# Nanobody replacements against a Mesorhizobium DUF6894 family protein

The target is a DUF6894 family protein from Mesorhizobium.

Target sequence: MTGTQRHRKAFWSSSKPKGHSMSRYYFDTHDGVEPFRDDVGLDIETLEHVRRAAIEALPDMAREDLPDGEERTFRVSVRDEQGGVIFVAELAFRSGWLSGKTG

Starting nanobody, numbered sequentially along the chain: QVQLQESGGGLVQAGGSLRLSCAASGTIFSRNLNGWYRQAPGKERELVASIHSNGNTLYADSVKGRFTISRDNAKNTVYLQMNSLKPEDTAVYYCAVLVILDEETLAFEHYWGQGTQVTVSS

Backbone model:
């Protein structure tokens, strides 16, 4: 999987950090086929940056393994150091032919 | 199923205060994230504040220092204290809860309240 680029333009670049200096967050994913549990984590300063990192994982998963069926769902779940899920997101792929072919 | 009921909205003059409540009923999972959202006419719904089960909070920049989110777990109720209200805070305010449905697939669902109108007159 191509990694998240921490130097990429941040959605929150104009925002002042509000939270604790640094905390560790764990980014569990599911690519529509298999889960992946993140046991390493990332140290991040703000919840706004946590959200951005989580959301960016979704297109990264899709780019690595293009959907090969008509439907696929990519998901990310962020855990804090106490194991609590604090953020989730999904990217749903759906496709179909527009002609009148029916099963 | 989770059902959410907002209350506490109304008409208030600029500089005033309101306290919104969101009572939850039905099957409620302990792993959840509660939030307040708002939508003004012609605008997209935006997050106002959220509170995690570990107590951490997040606020939109436009409400920081004026709004406080809090949670009473014994009553299954989340509150939004809104102080120093401005006309631009006028919107329908929605309570939401995010529930984890399946830890393996990471499936989740949002449940929304019906909304409560907040109108701040100048």
């Amino acid at each position: 999987m191509t990694g998240t680029q921490r130097h990429r333009k941040a959605f929150w670049s104009s925002s002042k950090p509000k939270g604790h200096s640094m905390s560790r967050y764990y980014f569990d994913t599911h690519d529509g086929v298999e889960p992946f549990r993140d046991d390493v984590g990332l140290d991040i300063e703000t919840l706004e940056h946590v959200r951005r990192a989580a959301i960016e994982a979704l297109p990264d998963m899709a780019r690595e393994d293009l959907p090969d069926g008509e439907e696929r769902t990519f998901r990310v779940s962020v855990r804090d150091e106490q194991g609590g899920v604090i953020f989730v997101a999904e990217l749903a792929f759906r496709s179909g032919w527009l002609s009148g072919k029916t099963g | 199923q989770v059902q959410l009921q907002e209350s506490g909205g109304g008409l208030v003059q600029a500089g005033g205060s309101l306290r919104l409540s969101c009572a939850a009923s039905g099957t409620i999972f302990s792993r959840n994230l509660n939030g307040w959202y708002r939508q003004a006419p012609g605008k997209e719904r935006e997050l106002v504040a959220s509170i995690h089960s570990n107590g951490n909070t997040l606020y939109a920049d436009s409400v920081k220092g004026r709004f406080t989110i809090s949670r009473d777990n014994a009553k299954n109720t989340v509150y939004l204290q809104m102080n120093s209200l401005k006309p631009e805070d006028t919107a329908v305010y929605y309570c939401a809860v995010l529930v984890i449905l399946d830890e393996e697939t990471l499936a989740f669902e949002h449940y929304w309240g019906q909304g409560t109108q907040v109108t701040v007159s100048s």

Every structure and binding outcome here comes from computation rather than experiment.

## Contacts around target Arg75 and Leu47

The first candidate adds N54D and T105H to the starting design, which serves as the parent, and its predicted affinity is reduced. In the parent, Asn54 of CDR2 only grazes target Gln82, while the backbone of Thr105 in CDR3 hydrogen-bonds to target Arg75. The candidate has no reliable docked structure, and this pair alone cannot show which replacement is responsible.

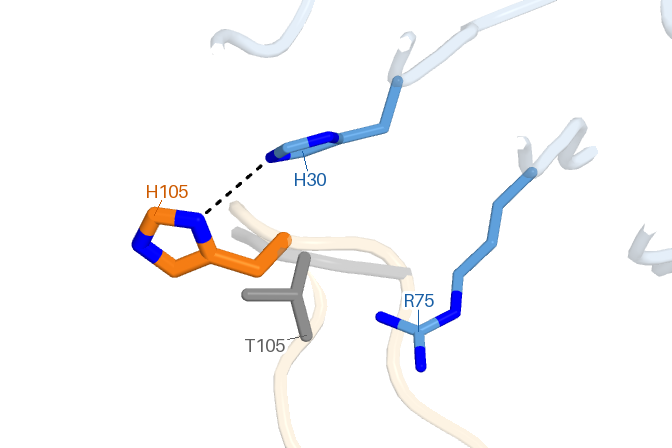
T105H near target His30 and Arg75, with the old side chain gray, the new one orange and target residues blue. Throughout, dashed lines are the polar contacts of just the one model drawn; only those that persist from model to model count as bonds in the text.

With L98R and T105E, affinity will probably decrease. The parent's Leu98, in CDR3, rests against target Val88, a nonpolar partner that offers little to a charged arginine. The model cannot place this candidate with confidence, but the change at binder position 105 could equally be the cause.

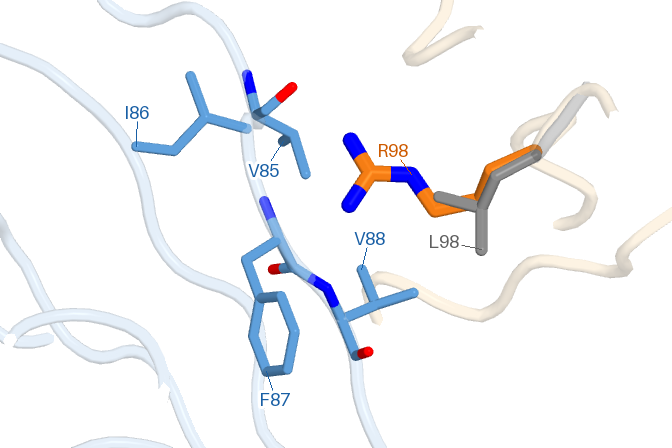
L98R laid onto the parent's pose, beside target Val85, Ile86, Phe87 and Val88.

Combining L58D with T105Y is likely a setback. Leu58 in CDR2 normally meets Leu47 on a target helix. Aspartate brings a charge to that hydrophobic contact, while tyrosine adds bulk where the binder's backbone bonds to target Arg75. Either could account for the uncertain pose.

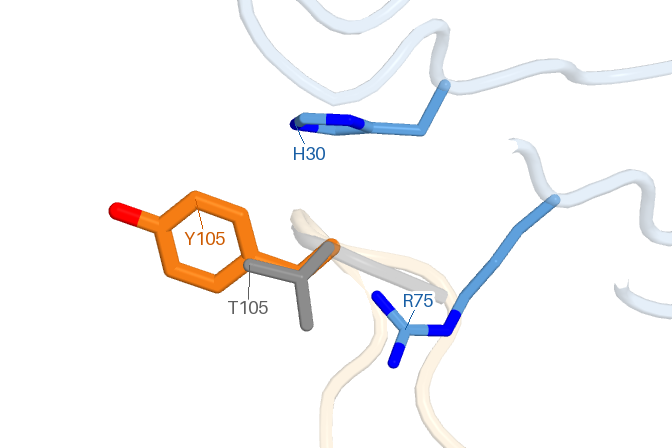
T105Y with target His30 and Arg75.

Once I28T is made, the predicted interaction stays about as in the parent. Neither isoleucine nor threonine at this CDR1 position keeps a steady contact with the target, which probably explains the indifference. The parent is retained.

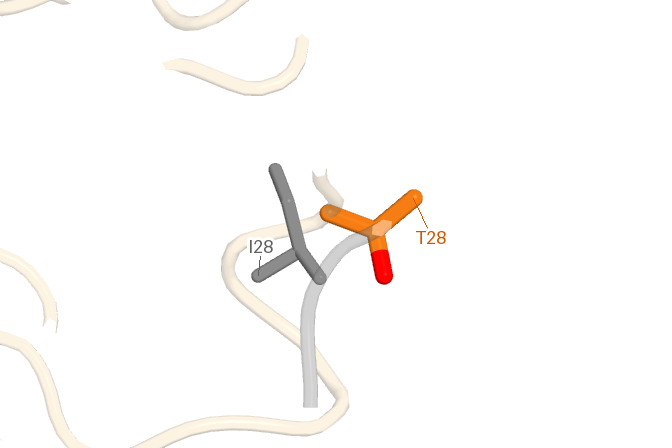
I28T, with no target residue close enough to draw.

For L58Y, the computed binding call is essentially unchanged. Tyrosine lies against target Leu47 just as leucine does, so the site appears to accept a larger ring without rewarding it. The parent keeps Leu58.

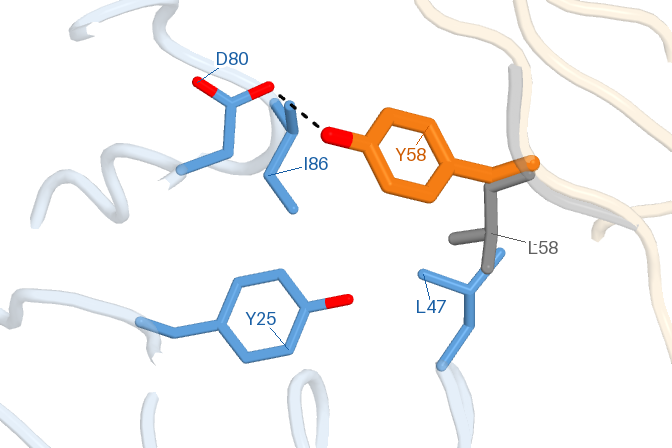
L58Y with the old binder laid onto the new pose, near target Tyr25, Leu47, Asp80 and Ile86.

Predicted affinity after T105H alone is reduced, and no dependable pose emerges. This replacement is therefore enough to do harm without N54D. Because the parent's bond to target Arg75 uses the backbone of Thr105, the contacts do not directly explain the loss. Threonine's small, branched side chain may help hold that backbone in position.

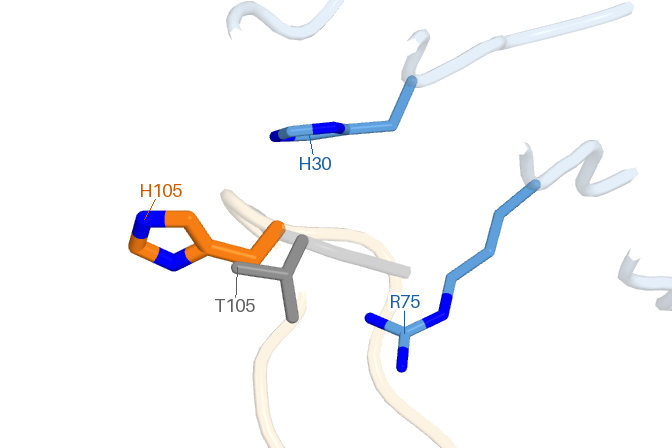
T105H as a single replacement, beside target His30 and Arg75.

With L58D and L106E, affinity is expected to fall. The parent's Leu106 nestles in a broad patch formed by two target strands, Asp28 to His30 and Arg75 to Ser77. Both replacements turn a packing leucine into an acid, and Glu106 could also repel target Asp28. The docking becomes uncertain, and the two effects cannot be separated.

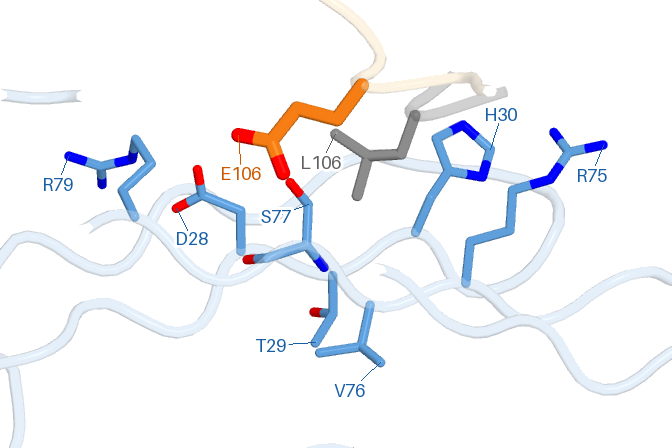
L106E laid onto the parent's pose, among target Asp28, Thr29, His30, Arg75, Val76, Ser77 and Arg79.

## CDR3 and the target strands

F108N is likely a step backward. The ring of binder Phe108 lies across target Val88, Ala89 and Glu90. Asparagine is smaller and polar, and the loss of that broad nonpolar face plausibly explains why the candidate finds no convincing pose.

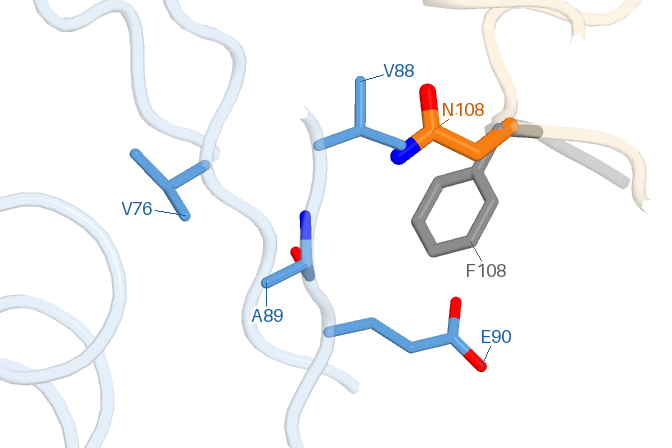
F108N laid onto the parent's pose, near target Val76, Val88, Ala89 and Glu90.

Once L33I and F108P are made, the modelled interaction is undermined and the binder's placement is unreliable. Leu33 in CDR1 contacts target Ile86 in the parent, and isoleucine keeps its hydrophobicity with a different shape. Proline removes the aromatic ring from CDR3 and constrains the backbone. That seems the harsher change, but L33I is not tested alone.

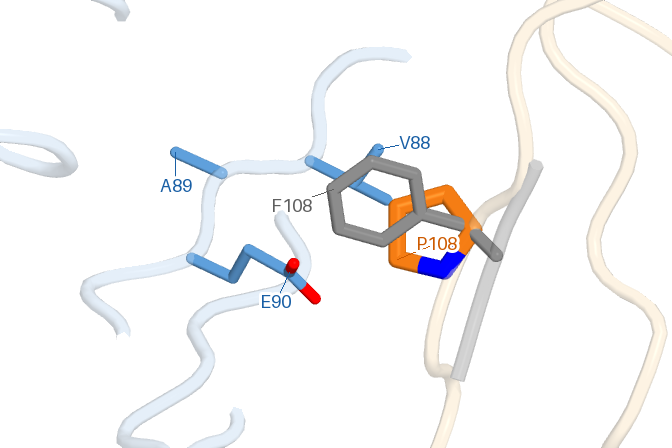
F108P laid onto the parent's pose, beside target Val88, Ala89 and Glu90.

For E104G, predicted binding is about level with the parent. Binder Glu104 only brushes target His30 and Pro35, and glycine does the same. The acidic side chain seems to contribute little here, and the replacement is not carried forward.

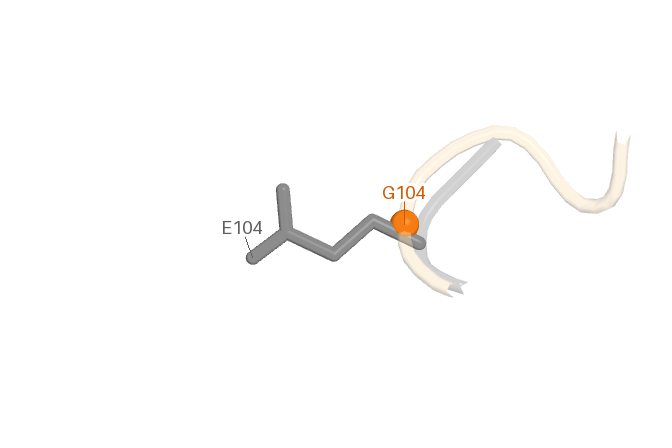
E104G, with no target residue near enough to be shown.

Expected affinity after F108I is reduced. Isoleucine is nonpolar, yet the candidate has no trustworthy pose in which to cover target Val88 to Glu90. Hydrophobicity alone thus appears insufficient, and the size or flatness of phenylalanine probably matters too.

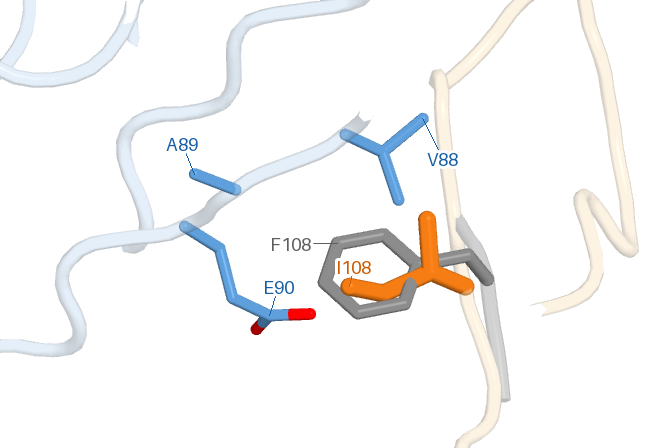
F108I with target Val88, Ala89 and Glu90.

## CDR2 and the target loop from Asp80 to Val85

With H52N and L58I, affinity will probably increase by a large margin. Binder His52 rests on target Gly84 and Val85 and hydrogen-bonds to the Val85 backbone, whereas the smaller Asn52 bonds to target Asp80. Ile58 keeps the contact with target Leu47 and adds Ile86. The unaltered binder Asn54 also gains a hydrogen bond to the backbone of target Gln82.

Together, these changes suggest that CDR2 sits more snugly against the target, though neither replacement can be credited alone. This candidate becomes the parent.

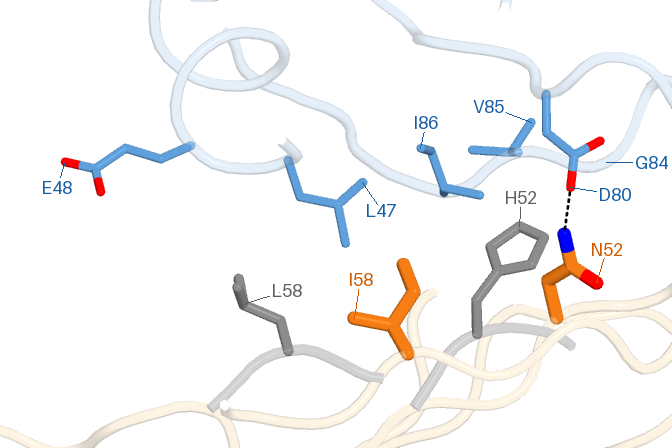
H52N and L58I with target Leu47, Glu48, Asp80, Gly84, Val85 and Ile86.

N54V is likely a further improvement. Binder Asn54 both touches target Gln82 and bonds to its backbone. Valine gives up the bond but packs against both Gln82 and Gly84. Glycine leaves the target backbone exposed, so a compact nonpolar group may gain more from covering it than asparagine gains from a bond that competes with water. Val54 joins the parent.

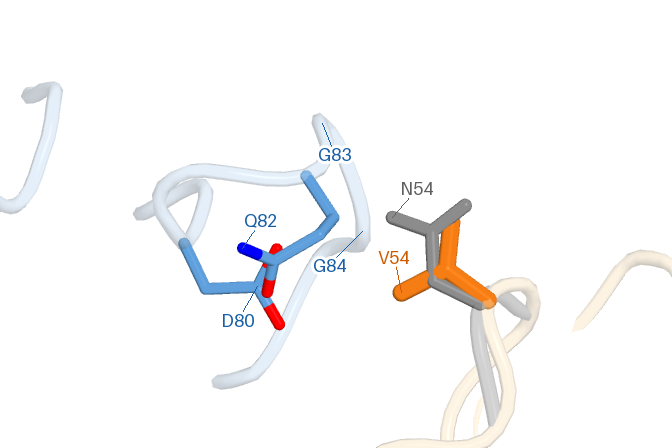
N54V with the old binder laid onto the new pose, near target Asp80, Gln82, Gly83 and Gly84.

Once V54K and L106R are made, the predicted interaction is severely undermined. Lys54 retains the contacts with target Gln82 and Gly84 and adds Gly83. Arg106 bonds to the backbone of target Thr29 and Phe36 and still touches Asp28, Thr29 and Arg75, but loses leucine's packing on His30, Val76 and Ser77. The neighboring backbone bond from binder Thr105 to target Arg75 also disappears.

The disruption points toward L106R, although the pair does not isolate it. New hydrogen bonds need not make up for a lost fit, and the parent stands.

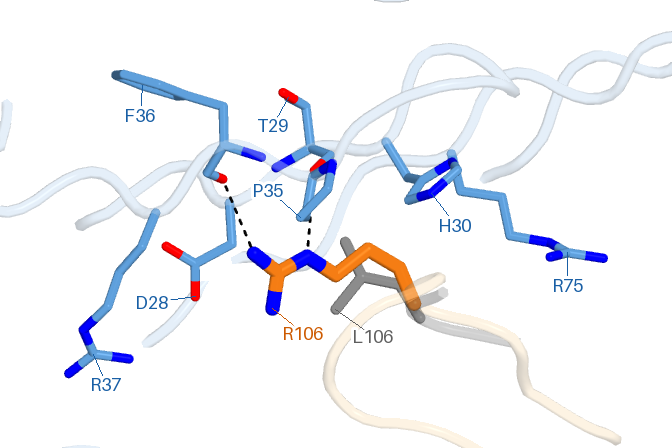
L106R among target Asp28, Thr29, His30, Pro35, Phe36, Arg37 and Arg75.

For R31N, the computed binding call is much the same as for the parent. This CDR1 position has no persistent target contact with either residue, so removing its positive charge appears to matter little. The binder keeps Arg31.

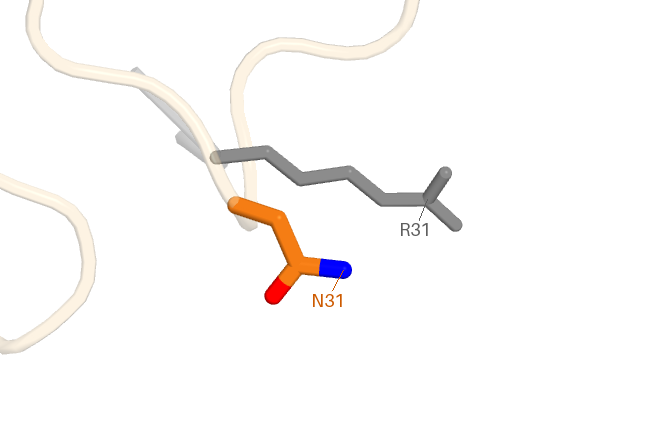
R31N, with no target residue within drawing range.

Predicted affinity after N56W is reduced. Asn56 in CDR2 hydrogen-bonds to target Asp80 and Gln82. Tryptophan drops both bonds and instead leans on target Ser14, Lys16, Leu47 and Ile86, while binder Leu106 loses touch with target Val76. The new packing seems a poor trade for well-placed polar contacts, and Asn56 stays.

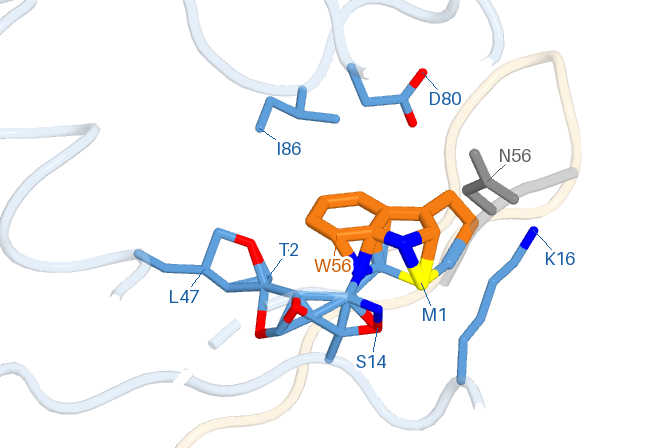
N56W near target Met1, Thr2, Ser14, Lys16, Leu47, Asp80 and Ile86.

## CDR3 at target Val88

With L98V, affinity is expected to rise. Valine contacts target Val88 just as leucine does, but the binder's pose shifts. A shorter nonpolar side chain may let the surfaces settle together more comfortably, although the contacts alone do not explain the gain. This candidate becomes the parent.

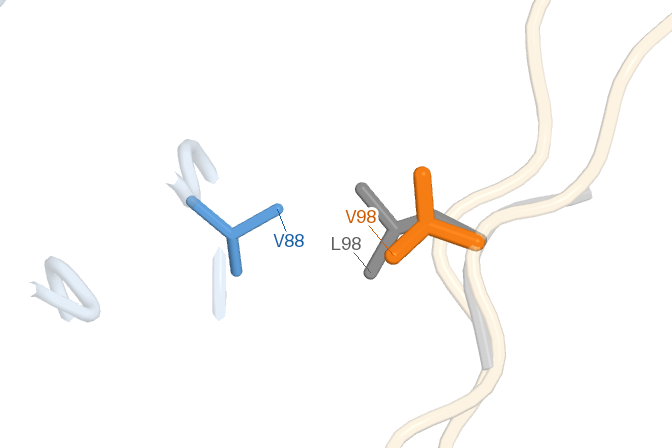
L98V beside target Val88.

F108K is likely a major setback. Flexible, charged lysine replaces the ring that spans target Val88 to Glu90, and the model no longer docks the binder with confidence. Pairing with target Glu90 might seem attractive, but as with asparagine and isoleucine, the loss of aromatic packing probably dominates. The parent keeps Phe108.

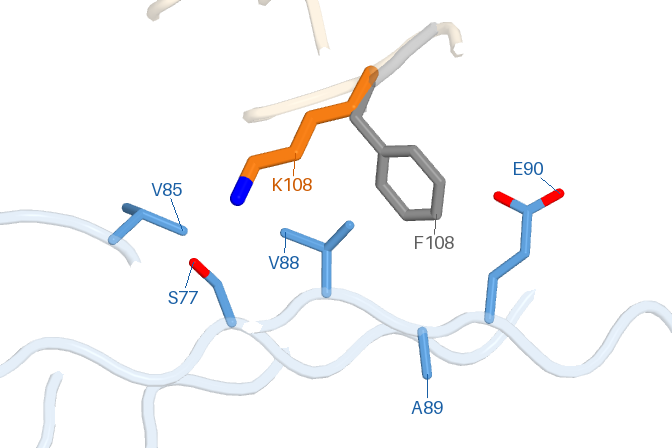
F108K laid onto the parent's pose, near target Ser77, Val85, Val88, Ala89 and Glu90.

## The interface as a whole

The best design carries H52N, N54V, L58I and L98V. It is predicted to bind far better than the starting nanobody, with a confidently modelled interface.

Final sequence: QVQLQESGGGLVQAGGSLRLSCAASGTIFSRNLNGWYRQAPGKERELVASINSVGNTIYADSVKGRFTISRDNAKNTVYLQMNSLKPEDTAVYYCAVVVILDEETLAFEHYWGQGTQVTVSS

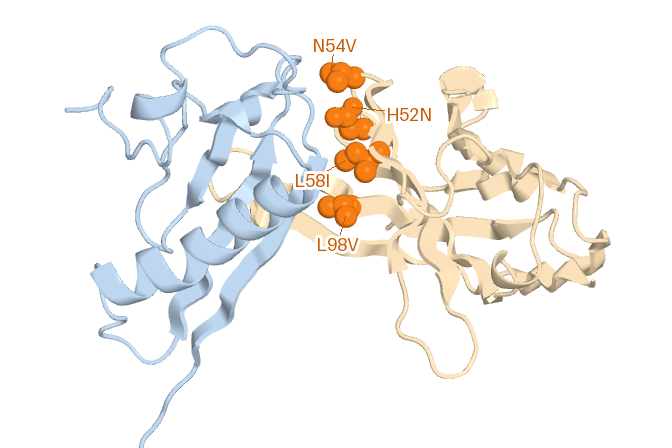
The final complex, with the target pale blue, the binder pale orange and side chains that differ from the start as orange spheres.

Against the target loop, the predictions favor compact CDR2 residues with well-placed hydrogen bonds. In the final model, binder Asn52 bonds to target Asp80 and the backbone of Gly84 and Val85, and binder Asn56 bonds to target Asp80 and Gln82. Between them, binder Val54 supplies a small nonpolar cover for target Gln82 and Gly84.

Nearby, the predictions favor aliphatic side chains: binder Ile58 on target Leu47 and Ile86, binder Leu33 on target Ile86, and binder Val98 on target Val88. In CDR3, they favor keeping Phe108 across target Val88 to Glu90, Leu106 in the patch spanning two target strands, and Thr105 with its backbone bond to target Arg75. Binder positions 28, 31 and 104 tolerate the replacements tried, although Glu104 does rest on target Pro35 in the final model.

The clearest things to avoid are removing the ring at binder position 108, or placing histidine at 105 or tryptophan at 56. Charges at binder positions 58, 98 and 106 also accompany weaker predicted binding, though only in paired replacements. Overall, the predictions favor preserving these CDR3 anchors and fitting small polar and branched nonpolar side chains closely to the target.